Side-chain swaps in a minibinder against tRNA dimethylallyltransferase

The target is tRNA dimethylallyltransferase, a tRNA-modifying enzyme, from Chloroflexota. The site combines arginine-rich helices with loops bearing hydrophobic side chains.

Target sequence, possibly a single domain: MPLLTAIVGPTAVGKTALAIKLAQQLGGEIVSADSRQIYRHMDIGTAKPTAEEQAAARHHLLDLRDPDEEFSLATFQTLATAALEDILARGRMPLLVGGTGQYLAAMLEGWQIPRVAPQPALRAALEQEAATLGVATLHARLAEHDPTAAAQIGPHNLRRIVRALEVYLITGEPISAQQTRRPPPYRIRTIWLTRPREELYARADARVDAMLAAGLVAEVANLVAQGYHWHLPAMSSLGYIQFRPYLEGTSSLAACRERLIFDTHRFIRRQIAWFRRLPHVEVWTP

Starting binder, 86 residues: MTLEEAKEYVKYLKSDEFKEKFDKAGPDDLEYAFDTVGHLLDVYEESESGDDEEESEAFEFLFDLYFDIIDKYDKLKGYPPKPRRR

The predicted pose of the binder on its target:
Amino acid sequence: MPLLTAIVGPTAVGKTALAIKLAQQLGGEIVSADSRQIYRHMDIGTAKPTAEEQAAARHHLLDLRDPDEEFSLATFQTLATAALEDILARGRMPLLVGGTGQYLAAMLEGWQIPRVAPQPALRAALEQEAATLGVATLHARLAEHDPTAAAQIGPHNLRRIVRALEVYLITGEPISAQQTRRPPPYRIRTIWLTRPREELYARADARVDAMLAAGLVAEVANLVAQGYHWHLPAMSSLGYIQFRPYLEGTSSLAACRERLIFDTHRFIRRQIAWFRRLPHVEVWTP
Amino acid sequence: MTLEEAKEYVKYLKSDEFKEKFDKAGPDDLEYAFDTVGHLLDVYEESESGDDEEESEAFEFLFDLYFDIIDKYDKLKGYPPKPRRR
Repeated sequence: MPLLTAIVGPTAVGKTALAIKLAQQLGGEIVSADSRQIYRHMDIGTAKPTAEEQAAARHHLLDLRDPDEEFSLATFQTLATAALEDILARGRMPLLVGGTGQYLAAMLEGWQIPRVAPQPALRAALEQEAATLGVATLHARLAEHDPTAAAQIGPHNLRRIVRALEVYLITGEPISAQQTRRPPPYRIRTIWLTRPREELYARADARVDAMLAAGLVAEVANLVAQGYHWHLPAMSSLGYIQFRPYLEGTSSLAACRERLIFDTHRFIRRQIAWFRRLPHVEVWTP
Repeated sequence: MTLEEAKEYVKYLKSDEFKEKFDKAGPDDLEYAFDTVGHLLDVYEESESGDDEEESEAFEFLFDLYFDIIDKYDKLKGYPPKPRRR
């Protein structure tokens, strides 16, 4: 079985530099497992690999979506699998690199349970359609798009019919296809890059200041000027939402900086919780 | 969903009513729970409130439940257990 190496670690730990070094030594390419770096125009606040870093090693799964487009765990699994297979087919070493624990766990453990963000308005619309036209009509609609799921779901099981339609409508793929998806057949090596907590926080704080010096506030302002609103998941994420009060004139830049530092430390703790659950990890220190 | 709505949902998830339902859950119920708990985790991760100890405790509870759902689903489907660090 071919080797898949994963490099995981919290923000500011130094995983990108390690990943590039290993890619150069092993003839590898990097598949990004980062739920924020998939968005175009969101470069500074996501710490997206620079043009120089991308020239040093090929990166996959960057700049996949505009900030107002949907992107699910299921979509990530599909695209990451395709990238890993493409890299292997070209005789190169795939490196799965990132800090998004859910993405990493799903790929490394081969999760078969679909996860699609709740869509209350869509669910309500589907339930209203069933109330108006009958559950069997909604089941027939499911049968058009996912005949395998329709065969397995009773024609009056509204809850399961709505779920299956929701997954299809959000991802463009039948729930039945996602439930049978298998992880790539790899021998897996997982490197968890760590630092002492205090050192990691100091590095994260310095990175916030470096982002500000590089123009992070201007990047956020430009996204707002382009019409990307704060309700979007991309705009409400770490590195972006913290500057809303400044741009709206209700808080100082210094206060927003302090909030970003605070939230970054919390983000790091939650990333580490995910990494503790990953199988067969090798813990490395820089 | 608001953080206050999520907090009310966490109270339900800690209840004996939910524990009984989880015990008896089939794969379809677990898919639904996976989706719901995942969304609640997203709400807590995106929360603008500070390091509230109650919020931190709720996040850890949801996180443990999320993996319990995955493990139970795999068991019911006959998939091999996934080794995790303890």

The binder meets the site mainly through its third and fourth helices, the loop connecting them and its C-terminal tail. Every effect on binding described here rests on a computed score of a modelled structure, not on an experiment. Each candidate makes swaps in the best design so far and is compared with it.

1. Asp51→Met, Asp64→Tyr and Lys82→Glu together are disfavored by the calculation. Binder Asp51, in the connecting loop, and Asp64, on helix 4, start in salt bridges with target Arg269 and Arg277, while the tail's Lys82 lies against target Glu109. The candidate cannot be placed reliably, but losing both bridges and setting two acids side by side are plausible costs.

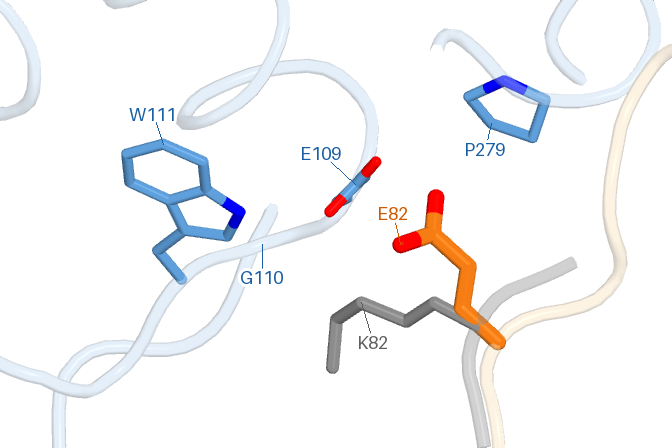
Lys82→Glu overlaid on the earlier pose near target Glu109 and Pro279, with the old side chain gray, the new one orange and target residues blue. Throughout, dashed lines are the polar contacts of just the one model drawn; some don't hold up in repeat predictions, and the text doesn't count them.

2. Phe34→Ser, Ser49→Gln and Arg84→Ala are predicted to destabilize the complex. On binder helix 3, Phe34 rests against target Trp111, Ile113, Pro114 and Arg115. The backbone of binder Ser49 hydrogen-bonds to target Arg259 and Arg266, and the tail's Arg84 pairs with target Glu109. The new arrangement is uncertain, so lost packing and charge pairing are only inferred.

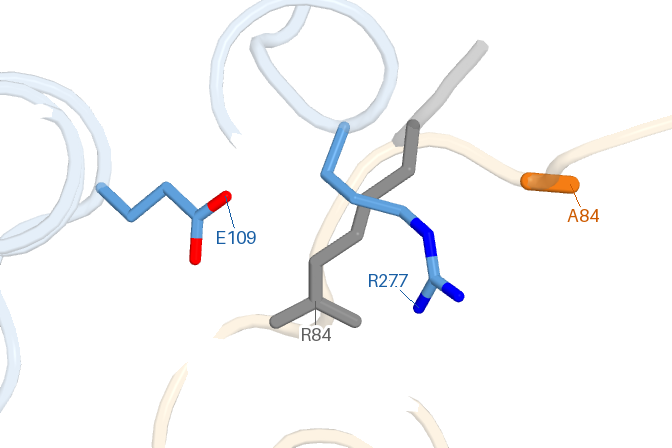
Arg84→Ala overlaid on the earlier pose, beside target Glu109 and Arg277.

3. Phe59→Tyr leaves the score about level and is not kept. Either ring on helix 4 lies against target Arg270, so the hydroxyl seems to add little.

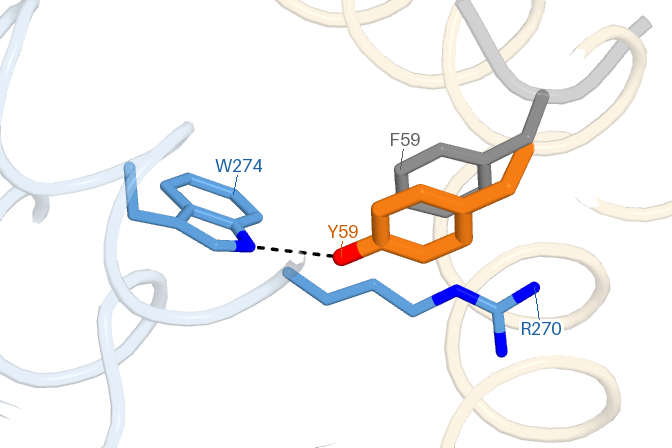
Phe59→Tyr with target Arg270 and Trp274.

4. A candidate with Phe34→Asp, Ser49→Asp and Arg84→His is inferior by the score. No dependable model of the complex emerges. A carboxylate probably suits the greasy patch at target Trp111 and Ile113 poorly, and histidine is a weak substitute for arginine opposite target Glu109.

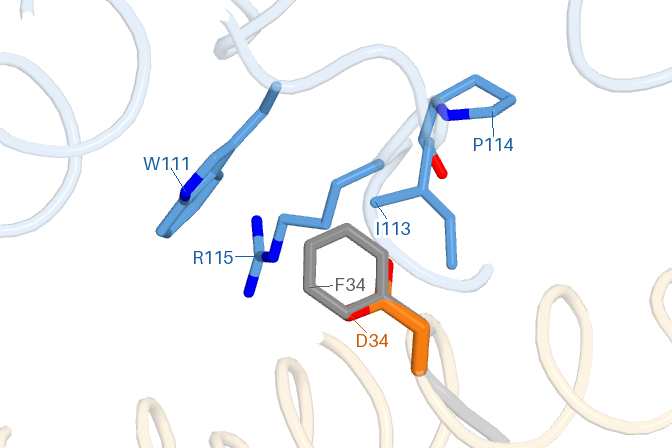
Phe34→Asp overlaid on the earlier pose, among target Trp111, Ile113, Pro114 and Arg115.

5. Asp29→Glu, Ser49→Trp and Phe63→Tyr are disfavored, so the starting design stands. Binder Asp29, on helix 3, forms a salt bridge with target Arg159, and binder Phe63, on helix 4, sits against target Ala273, Trp274 and Arg277. All three replacements are larger, but without a trustworthy pose the cause remains open.

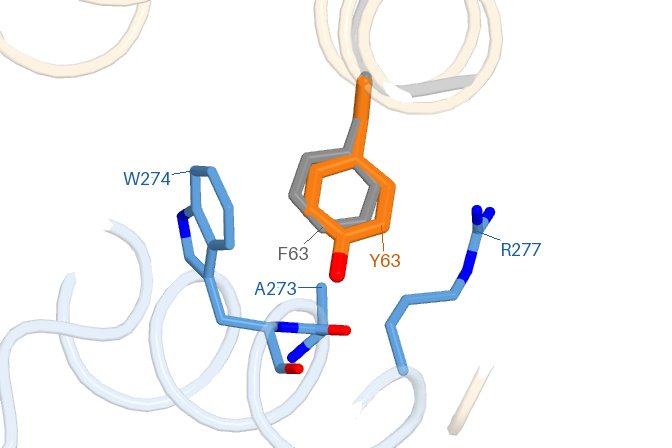
Phe63→Tyr overlaid on the earlier pose, by target Ala273, Trp274 and Arg277.

6. Asp42→Gln is predicted to stabilize the complex and is carried forward. This helix 3 position trades a salt bridge with target Arg115 for a hydrogen bond and packing with target Gln102, which the longer, neutral side chain may reach more easily. The binder shifts: its Glu31 leaves target Ile113 and Gln179 to pair with Arg160, and its Tyr32 gains a hydrogen bond to target Arg123.

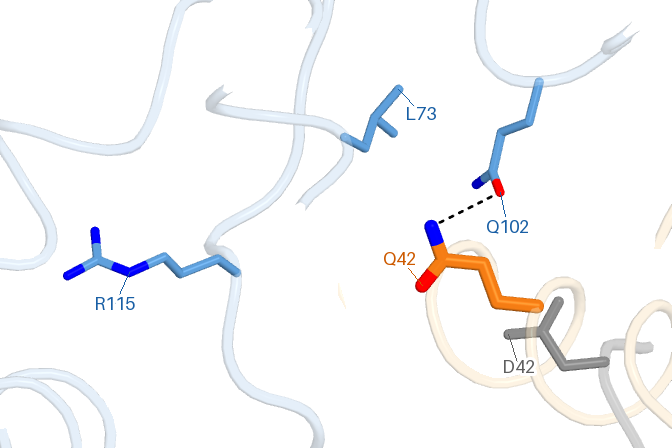
Asp42→Gln with target Leu73, Gln102 and Arg115.

7. With Phe34→Val, the design is inferior by the score. The short, branched side chain keeps target Ile113 but loses Trp111, and binder Glu31 loses its salt bridge to target Arg160. Valine may lack the reach, and it is also less at home in a helix.

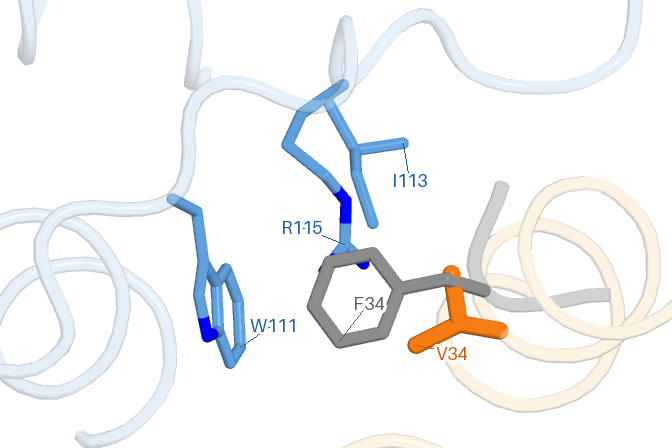
Phe34→Val with target Trp111, Ile113 and Arg115.

8. Phe34→Leu is disfavored by the calculation. Leucine holds target Trp111 but gives up Ile113, while binder Ser47 and Asp51, in the connecting loop, lose their links to target Arg266 and Arg269. In this setting, covering both hydrophobic residues seems to matter, and phenylalanine stays.

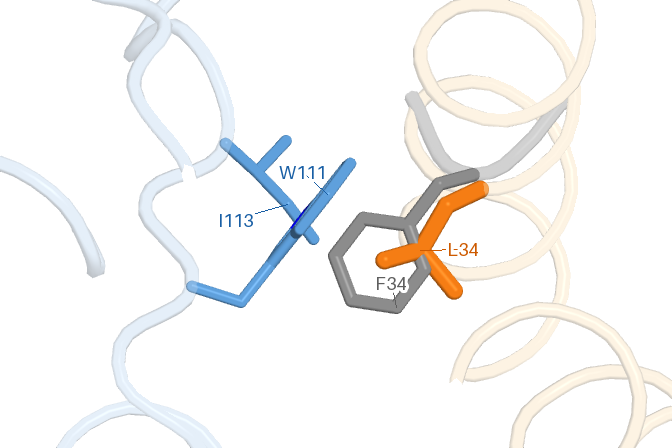
Phe34→Leu with target Trp111 and Ile113.

9. Combining Leu30→Val with Arg84→Leu is predicted to destabilize the complex. Binder Leu30, on helix 3, only grazes target Trp111, whereas binder Arg84 pairs with target Glu109 and hydrogen-bonds to the backbone of target Arg277. Neither replacement makes a lasting contact, and the binder shifts. Losing the arginine's polar bonds is a plausible cost, though the swaps are not tested apart.

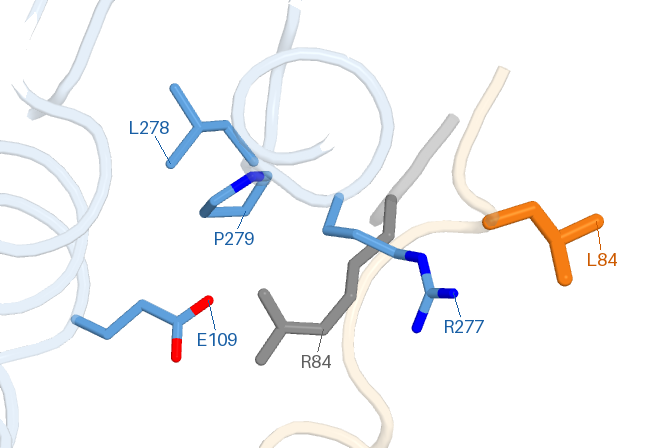
Arg84→Leu with target Glu109, Arg277, Leu278 and Pro279.

10. Glu48→Tyr and Ser56→Asp are favored by the calculation, and both are kept. In the connecting loop, a glutamate that only brushes the target becomes a ring lying against target Leu238 and Asp263. On helix 4, a serine with no stable partner becomes an aspartate bridging target Arg266 and Arg270. The pose adjusts, and binder Asp52 pairs with target Arg259 as some helix 3 bonds lapse. Added packing and complementary charge may both contribute.

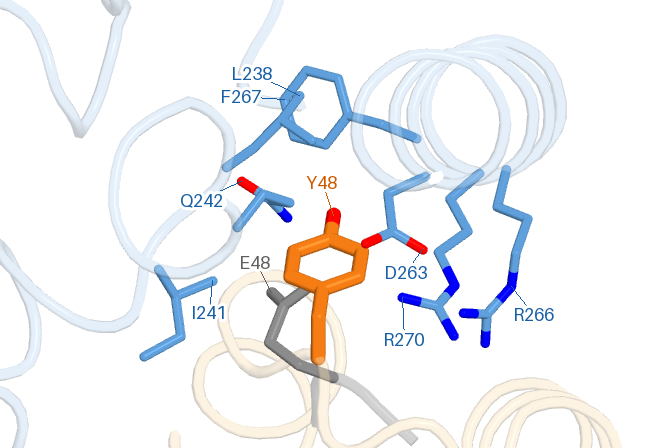
Glu48→Tyr with target Leu238, Asp263, Arg266 and Arg270.

11. Gly50→Tyr with Phe67→Glu is far inferior by the score. The new loop tyrosine leans on target Arg259, but position 67, on helix 4, loses target Trp274 and retains only Arg277. Binder Arg84 also lets go of target Glu109 and Arg277. Putting a charge where two aromatic rings met is probably costly, although losing the flexible glycine may matter too.

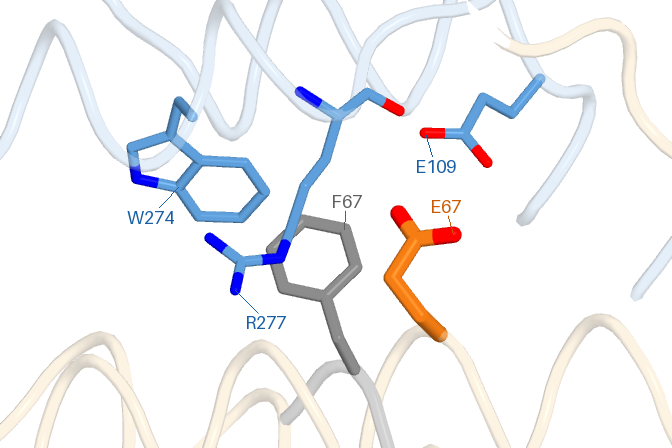
Phe67→Glu with target Glu109, Trp274 and Arg277.

12. Phe34→Leu, Glu45→Asp and Phe63→Val are strongly favored, and all three are carried forward. In a shifted pose, binder Leu34 touches both target Trp111 and Ile113, whereas phenylalanine by now reaches only Trp111. Binder Asp45, on helix 3, gives up glutamate's hydrogen bond to target Trp274, and binder Val63 keeps target Ala273 and Trp274 while releasing Arg277. The smaller side chains may let the helices settle differently. Leucine alone is disfavored in candidate 8, so context appears to matter, and no single swap can take the credit.

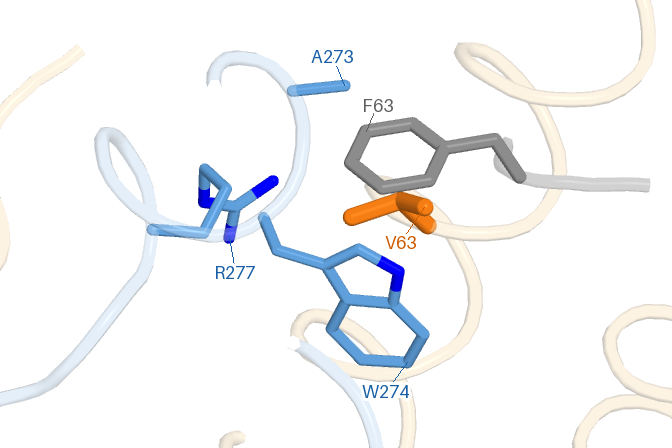
Phe63→Val with target Ala273, Trp274 and Arg277.

13. Tyr48→Ser and Lys82→Arg make little difference to the score and are set aside. In the tail, arginine preserves lysine's contacts with target Glu109 and Pro279. Serine forfeits the loop tyrosine's packing against target Asp263, Arg266 and Arg270, and the contacts do not explain why that is tolerated.

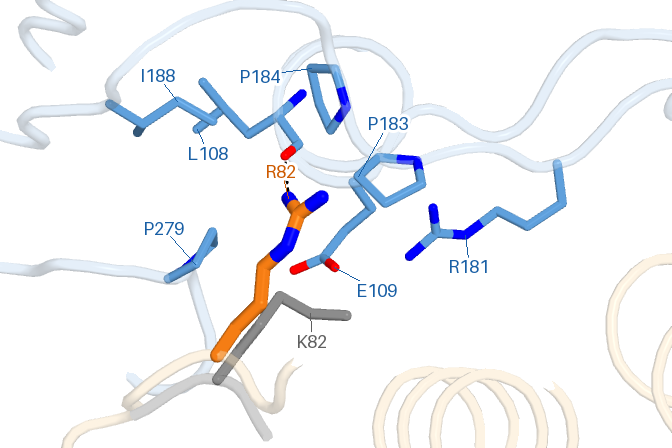
Lys82→Arg with target Glu109, Pro183 and Pro279.

14. Glu55→Gln is roughly neutral in the calculation and is not adopted. This helix 4 position exchanges a salt bridge with target Arg266 for a hydrogen bond to target Arg270. Binder Asp52 takes over the bridge, which may compensate.

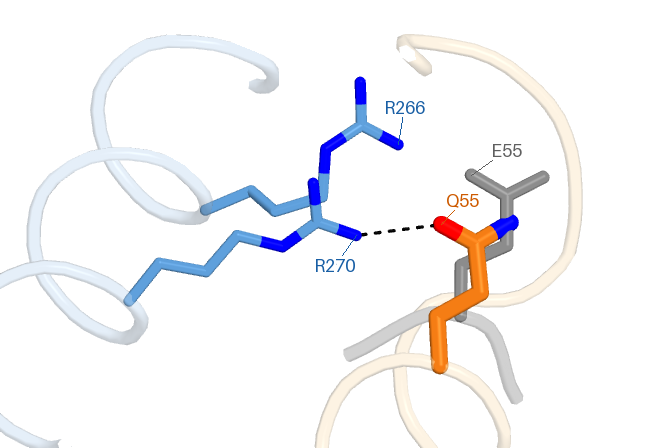
Glu55→Gln with target Arg266 and Arg270.

15. After Tyr32→Arg, predicted stability is about the same, so tyrosine stays. On helix 3, packing against target Arg159 gives way to two neighboring positive charges. New contacts from binder Tyr48 to target Ser237, Leu238 and Arg259 may offset the repulsion.

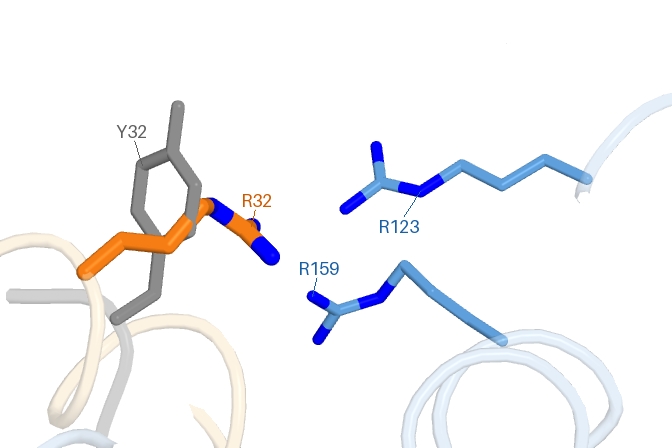
Tyr32→Arg with target Arg123 and Arg159.

The best design overall is candidate 12, far superior to the start by the score and with a confidently predicted interface. It carries Phe34→Leu, Asp42→Gln, Glu45→Asp, Glu48→Tyr, Ser56→Asp and Phe63→Val.

Final sequence: MTLEEAKEYVKYLKSDEFKEKFDKAGPDDLEYALDTVGHLLQVYDESYSGDDEEEDEAFEFLVDLYFDIIDKYDKLKGYPPKPRRR

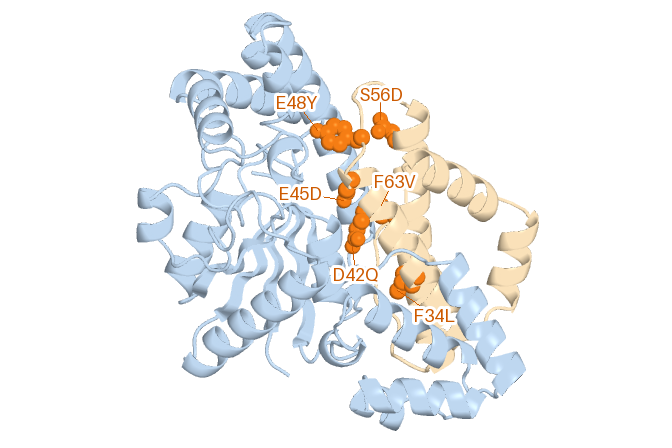
The final complex, with the target pale blue, the binder pale orange and side chains that differ from the start as orange spheres.

Against this target, the predictions favor hydrophobic contact at two patches. Binder position 34 needs a nonpolar side chain, preferably spanning target Trp111 and Ile113, with phenylalanine or leucine preferred according to context. Binder Phe59, Val63 and Phe67 gather around target Trp274, and tyrosine is tolerated at 59. At binder position 42, glutamine reaching target Gln102 is favored over aspartate, the only gain traced to a single swap.

Around these patches, the predictions favor complementary charge: acids at binder positions 56 and 64 facing target Arg266, Arg270 and Arg277, and bases at binder positions 82 and 84 facing target Glu109. Binder positions 32, 48 and 55 appear more forgiving. The calculation argues against valine at 34 and, on the evidence of combined swaps only, against polar residues at 34, glutamate at 67 and removing the binder's Arg84.